The target is a SPOR domain-containing protein from Weeksellaceae.

Target sequence: MKKTEKSDYTASSNTTNSNKNLSNAEICRKNPRILGYKIQLVIVKSKAEADEVAQYFRRRFPYIKVQLDASLRPNYKVLAGSYFTKEAAASDLRNIRGYFKSAIPVKYMIFCTDAL

Starting minibinder sequence: QSELEELIRNFRRFVRKKGLKKAESALDVFEAYVRDAGFSEEVLEAVEHQLDMFVDKNSEDYKVFKEFLKKARKLQ

Folding the sequences together gives this model.
Amino acid sequence: MKKTEKSDYTASSNTTNSNKNLSNAEICRKNPRILGYKIQLVIVKSKAEADEVAQYFRRRFPYIKVQLDASLRPNYKVLAGSYFTKEAAASDLRNIRGYFKSAIPVKYMIFCTDAL
Amino acid sequence: QSELEELIRNFRRFVRKKGLKKAESALDVFEAYVRDAGFSEEVLEAVEHQLDMFVDKNSEDYKVFKEFLKKARKLQ
Repeated sequence: MKKTEKSDYTASSNTTNSNKNLSNAEICRKNPRILGYKIQLVIVKSKAEADEVAQYFRRRFPYIKVQLDASLRPNYKVLAGSYFTKEAAASDLRNIRGYFKSAIPVKYMIFCTDAL
Repeated sequence: QSELEELIRNFRRFVRKKGLKKAESALDVFEAYVRDAGFSEEVLEAVEHQLDMFVDKNSEDYKVFKEFLKKARKLQ
């Protein structure tokens, strides 16, 4: 069985052009990775600072996954959650901004099932 | 070159000459936010909040970067 590494879907594309019968679960079954959104909390210049932020975030929001992105060293982005759309992130973003006023939604390749 | 790119280049030269390392780091953060989320008032506010979290408000770094943000805000 051949699996493709590339998804033809984006989160916004699927919601605007999808047929009437596709659920988000069906989209994820066919597209394990999609272009969606995460909430970027802060950008810091050391892994130690990023780890401290992540631990603080987990204590306040234990049901929201946190991820570090170190793809452009020395910068470390601390990212929270996974969402199909910006609108889906809005409630969490409001709550998170109570603790991280710098928080902003960013486009990000996500595991589709994390946004269900 | 856009006006924002010129503003960034001039500010980077200025803070490097002055040895203001935290202001240069704040500029790196600004560029990353703009790259990831676009140039907008929402992004400018987010960057200003991050500055407030990590840079001493009494430092020269803070003061010069606040002036940079004021100039950037005029460009949108």

Every structure and every shift in binding described here is a computed prediction, and none has been checked by measurement.

Does the Q50N design bind the target more tightly than the current lead, the starting minibinder? No, it is predicted to bind far less tightly. On the binder's third helix, Q50 lies against target V42 and hydrogen-bonds to the backbone of target I43. Asparagine keeps the amide but is one carbon shorter, and the complex no longer settles into a reliable pose. Reach may matter in this setting, though there are no new contacts to confirm it.

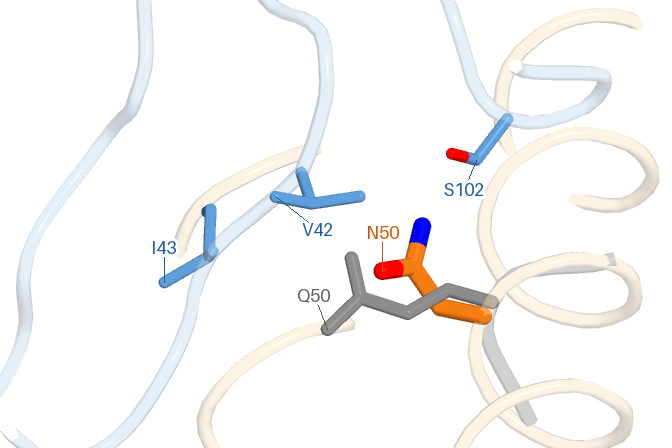
Q50N laid onto the earlier design's pose near target V42, I43 and S102, with the old side chain gray, the new one orange and target residues blue. Each close-up shows one of several predicted models, with close polar atoms joined by dashes; some don't hold up in repeat predictions, and the text doesn't count them.

How should we characterise the effect of Y33M? Neutral: predicted binding is about the same, and the lead stays. Y33, on the binder's second helix, covers target I43 and I104 and hydrogen-bonds to the backbone of S102. Methionine only grazes target Q40 and I43. So much contact goes at so little cost that the ring and its hydroxyl appear dispensable.

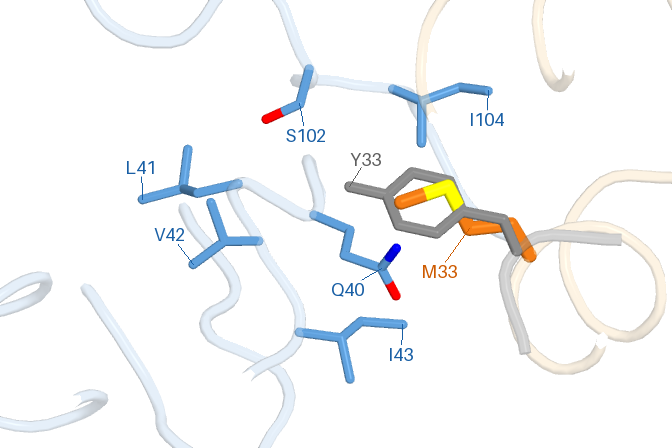
Y33M beside target Q40, I43, S102 and I104.

Is V29L+R35W likely to strengthen binding? No, it probably weakens it greatly. Both changes fall on the second helix. Leucine rests on target I43 as valine did, while tryptophan gives up arginine's faint touch on target L72 and finds no stable partner. Binder E42 gains a salt bridge to target K86, but binder F54 leaves target V42. The added bulk may shift the binder, though neither change can be blamed alone.

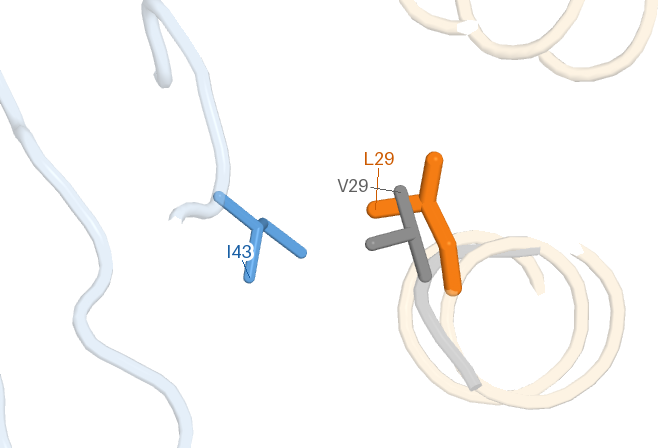
V29L next to target I43.

With V29A+D36M, is binding increased, decreased or unchanged? Sharply decreased, by prediction, and no dependable pose emerges. In the lead, binder V29 meets target I43, while binder D36 pairs with target K77 and leans on V106. Alanine offers less nonpolar surface and methionine cannot form a salt bridge, so either loss could be responsible.

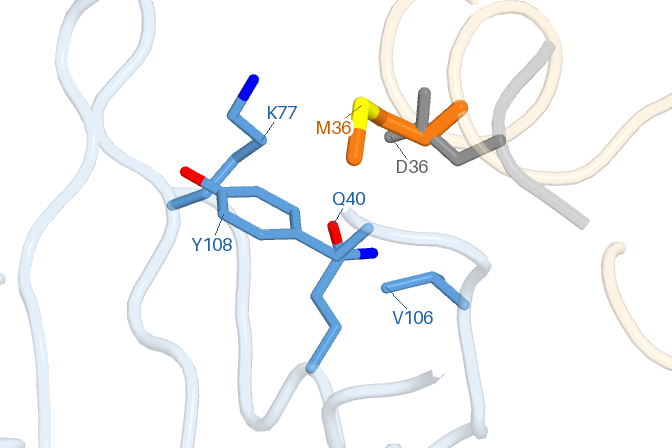
D36M among target Q40, K77, V106 and Y108.

Does the V43T+Q50N design bind less or more avidly than the current lead? More avidly, the prediction says, and it becomes the lead. On the third helix, T43 only brushes target I104, where valine sat firmly. Binder N50 lies against target I43 and keeps the hydrogen bond to its backbone. Binder A32 now meets target L72, and binder D36 adds a backbone-to-backbone hydrogen bond with target K107, although the salt bridge from binder D28 to target K45 goes.

Since Q50N alone fares badly, threonine evidently changes the setting, perhaps letting the helix sit where the shorter amide works. Without V43T on its own, we cannot say whether asparagine helps or is merely tolerated.

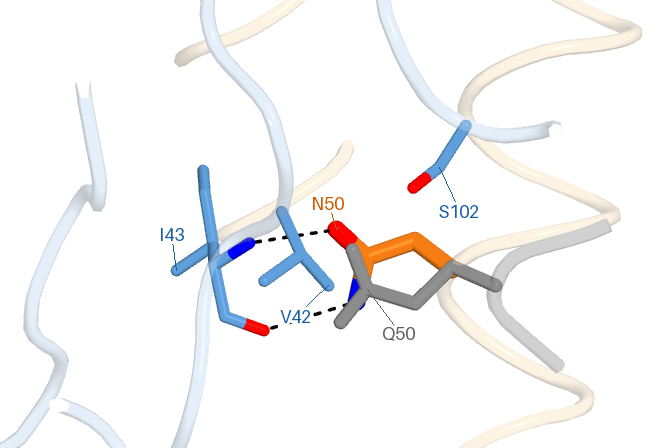
Q50N beside target V42, I43 and S102.

Relative to the current lead, is E31R+H49Y a tighter or a looser binder? Tighter, as modelled, and both changes carry forward. Position 31, on the second helix, has no lasting contact with the target as either glutamate or arginine. On the third helix, Y49 lies along target K101 and S102 as histidine did, and binder F54 picks up target N75. A larger ring may cover that loop better, but the charge reversal could also act indirectly.

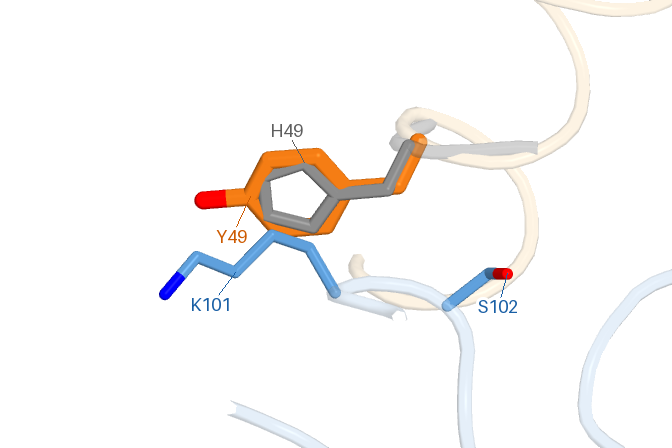
H49Y against target K101 and S102.

Does the M53R design bind more tightly than the current lead? No, it is expected to bind much less tightly. M53, on the third helix, rests on target V42, and arginine reaches both V42 and V44. Why would more contact hurt? Valines offer nothing to compensate a positive charge, so the likely cost is drawing arginine out of water onto a nonpolar patch.

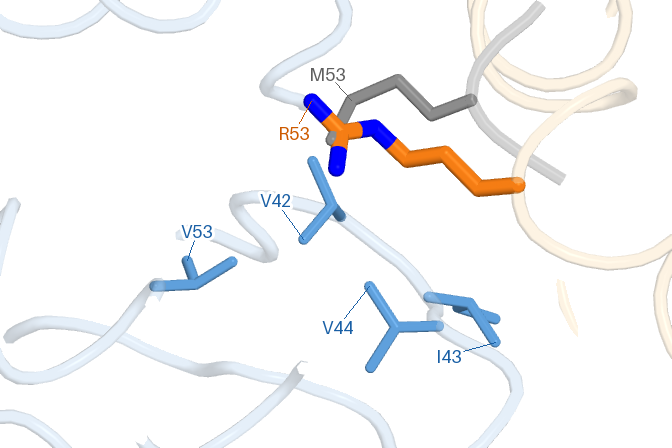
M53R near target V42, I43, V44 and V53.

How would we describe the effect of S25Y+N50H? Unfavourable: predicted binding suffers badly. Binder S25, on the second helix, just skims target N75, whereas tyrosine lies against target K45 and hydrogen-bonds to the backbone of I43. Binder H50 keeps asparagine's contacts with target V42 and I43, hydrogen bond included, and adds S102. However, binder D36 loses its backbone bond to target K107, and binder F54 parts from target K45 and N75. The two larger side chains may win local contacts by unseating others.

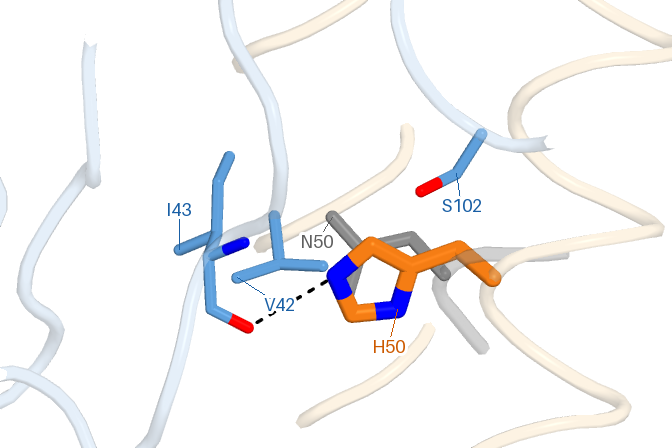
N50H beside target V42, I43 and S102.

Is E42D+T43V likely to strengthen binding? No, it probably weakens it severely, and the model finds no convincing pose. Binder E42, on the third helix, forms a salt bridge with target R97 and lies against I104, which binder T43 touches lightly. Aspartate keeps the charge but may fall short. Restoring valine also recreates the binder's V43 and N50 pairing that fared poorly in the first design, so the shorter acid need not be the cause.

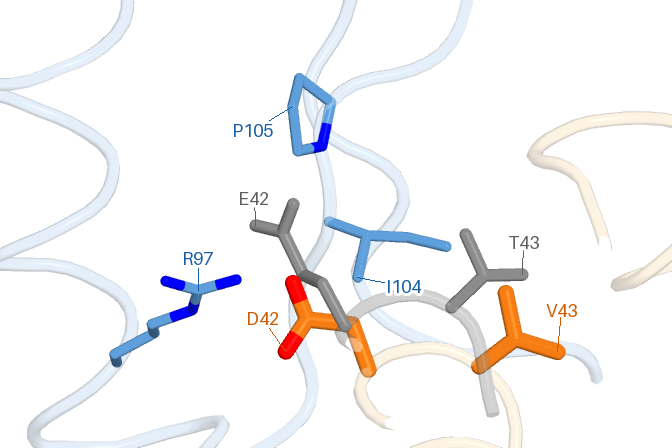
E42D+T43V near target R97, I104 and P105.

Does D36Q+N50L leave binding increased, decreased or unchanged? Greatly decreased, in the prediction, with the binder's placement left uncertain. Glutamine removes the charge with which binder D36 pairs with target K77. Leucine might suit target V42 and I43, but its side chain cannot replace binder N50's hydrogen bond to the I43 backbone. Two polar links go together, and we cannot separate their costs.

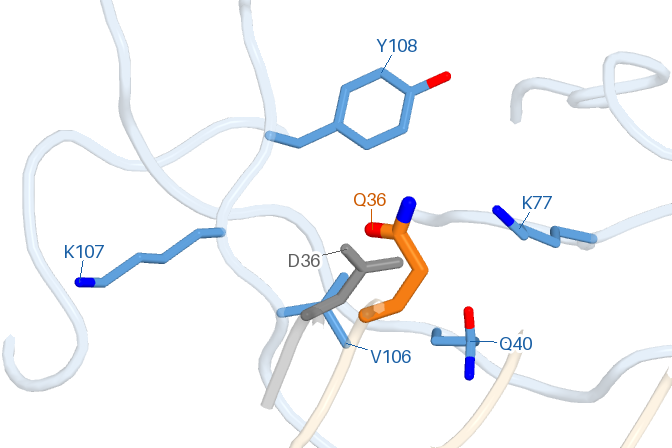
D36Q among target Q40, K77, V106, K107 and Y108.

Would you expect the F54L design to bind less or more avidly than the current lead? It is predicted to bind more avidly, and it takes over as lead. On the third helix, F54 spreads across target V44, K45 and N75, while leucine keeps only V44. The shorter contact list does not explain the gain by itself. Plausibly, a compact aliphatic side chain fits the valine without pressing a rigid ring against the polar loops nearby.

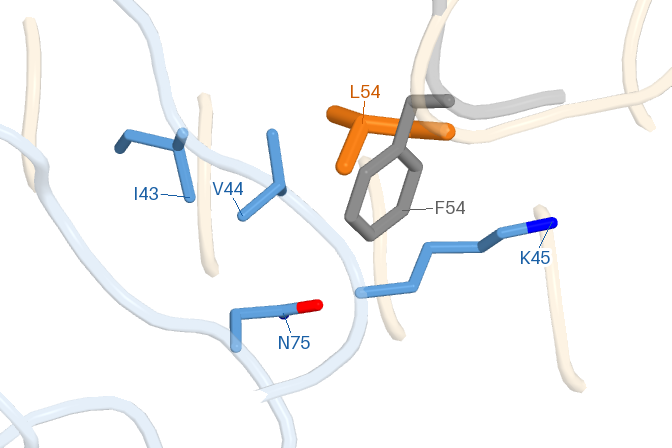
F54L beside target I43, V44, K45 and N75.

Is M53A a tighter or a looser binder than the current lead? Neither; its computed affinity roughly matches, and the lead is kept. Methionine's contact with target V42 gives way to glancing touches on V42, I43 and K45. If losing most of this side chain costs so little, M53R probably suffers from what arginine brings, more than from the absence of methionine.

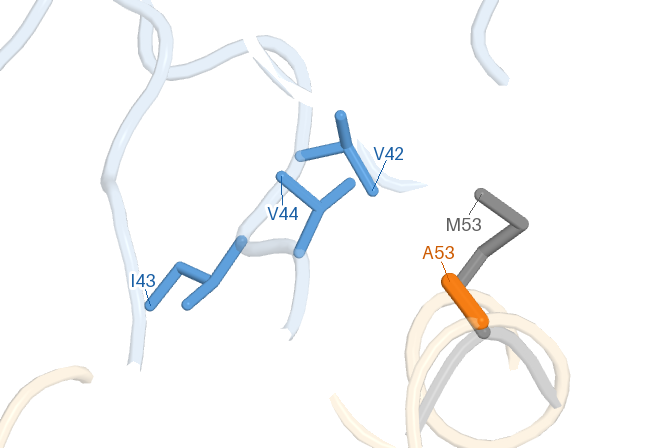
M53A near target V42, I43 and V44.

Does the Y33W+E42F design bind more tightly than the current lead? No, far less tightly by prediction, and no trustworthy pose is found. Binder Y33 and E42 both lie against target I104, with Y33 also on I43. Two enlarged side chains could crowd that shared spot, and phenylalanine cannot keep the salt bridge to target R97. Either effect might be enough.

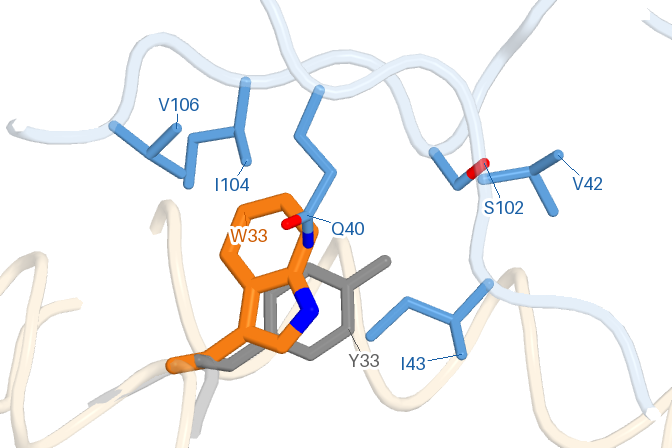
Y33W laid onto the earlier design's pose near target I43, S102, I104 and V106.

How should we characterise the effect of Y33K+E42D? Unfavourable: modelled binding falls steeply, and the docking is again unresolved. Lysine would set a charge against target I43 and I104, while aspartate shortens the reach to target R97. Methionine's earlier tolerance at binder position 33 suggests that losing the ring is not the main trouble, but the new charge and the shorter acid both remain suspects.

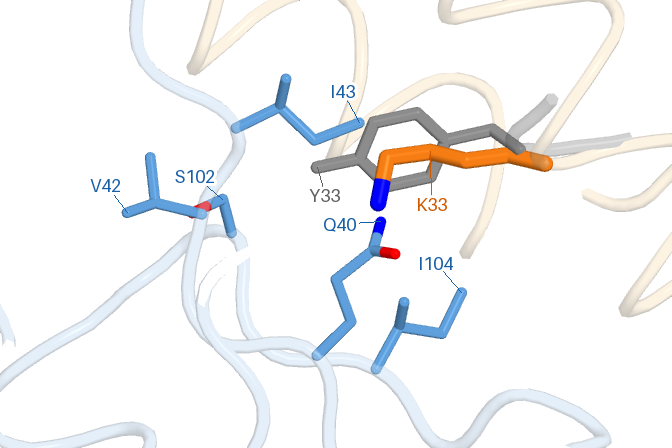
Y33K laid onto the earlier design's pose near target Q40, I43, S102 and I104.

Is L54A likely to strengthen binding? No, it probably weakens it a great deal. Alanine loses leucine's hold on target V44 and scarcely reaches K45. The effect spreads along the third helix: binder A46 leaves target S102 and I104, and binder Y49 trades target K101 for V42. Leucine therefore seems to hold the helix in position, with alanine too small for the job and phenylalanine a less comfortable fit.

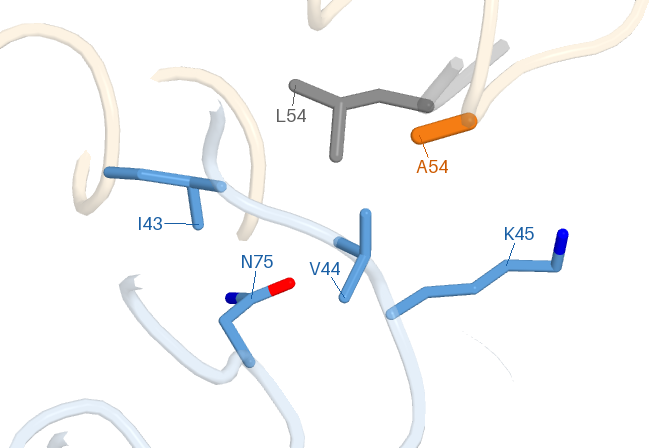
L54A beside target I43, V44, K45 and N75.

With E42Y+L54A, is binding increased, decreased or unchanged? Heavily decreased, as computed, with no well-defined pose. Tyrosine removes the acid that pairs with target R97, and alanine removes the side chain that rests on target V44. L54A is already very costly alone, so we learn only that tyrosine does not rescue it.

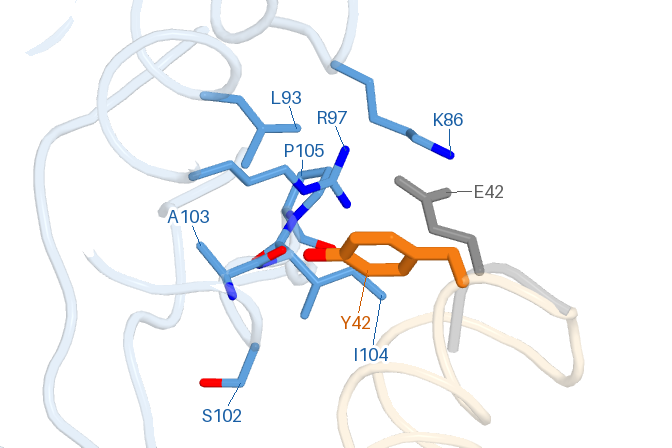
E42Y laid onto the earlier design's pose near target K86, L93, R97 and I104.

The best design overall is the F54L lead, carrying E31R+V43T+H49Y+Q50N+F54L. It is predicted to bind far better than the starting minibinder, and its interface is modelled with confidence.

Final sequence: QSELEELIRNFRRFVRKKGLKKAESALDVFRAYVRDAGFSEETLEAVEYNLDMLVDKNSEDYKVFKEFLKKARKLQ

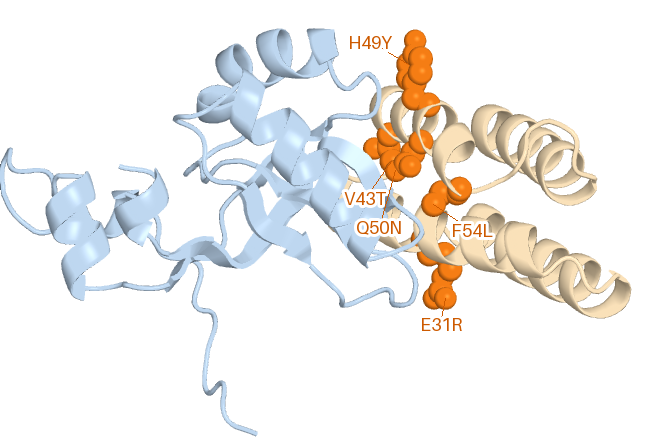
The whole final complex, with the target pale blue, the binder pale orange and the side chains that differ from the start as orange spheres.

So what does this target want from a binder? The predictions favour uncharged side chains of well-matched size over its nonpolar strand residues. Binder V29 and Y33 cover target I43, binder Y33, A37 and A46 gather around target I104, and binder M53 and L54 meet target V42 and V44. Position 54 is the clearest case, preferring leucine to phenylalanine and strongly to alanine. Positions 33 and 53 are more forgiving, accepting methionine and alanine respectively.

Around that core, the predictions favour keeping binder D36 opposite target K77 and binder E42 opposite target R97. Every design that alters either acid fares much worse, though each also carries a second change. Position 50 suits an amide that hydrogen-bonds to the backbone of target I43, with asparagine favoured only alongside binder T43. Binder Y49, against target K101 and S102, is favoured together with R31, their shares unknown.

The predictions argue against arginine on the valine patch, against asparagine at 50 with valine at 43, and against bulk that gains local contacts while displacing others. On this surface, more contacts do not reliably mean tighter predicted binding.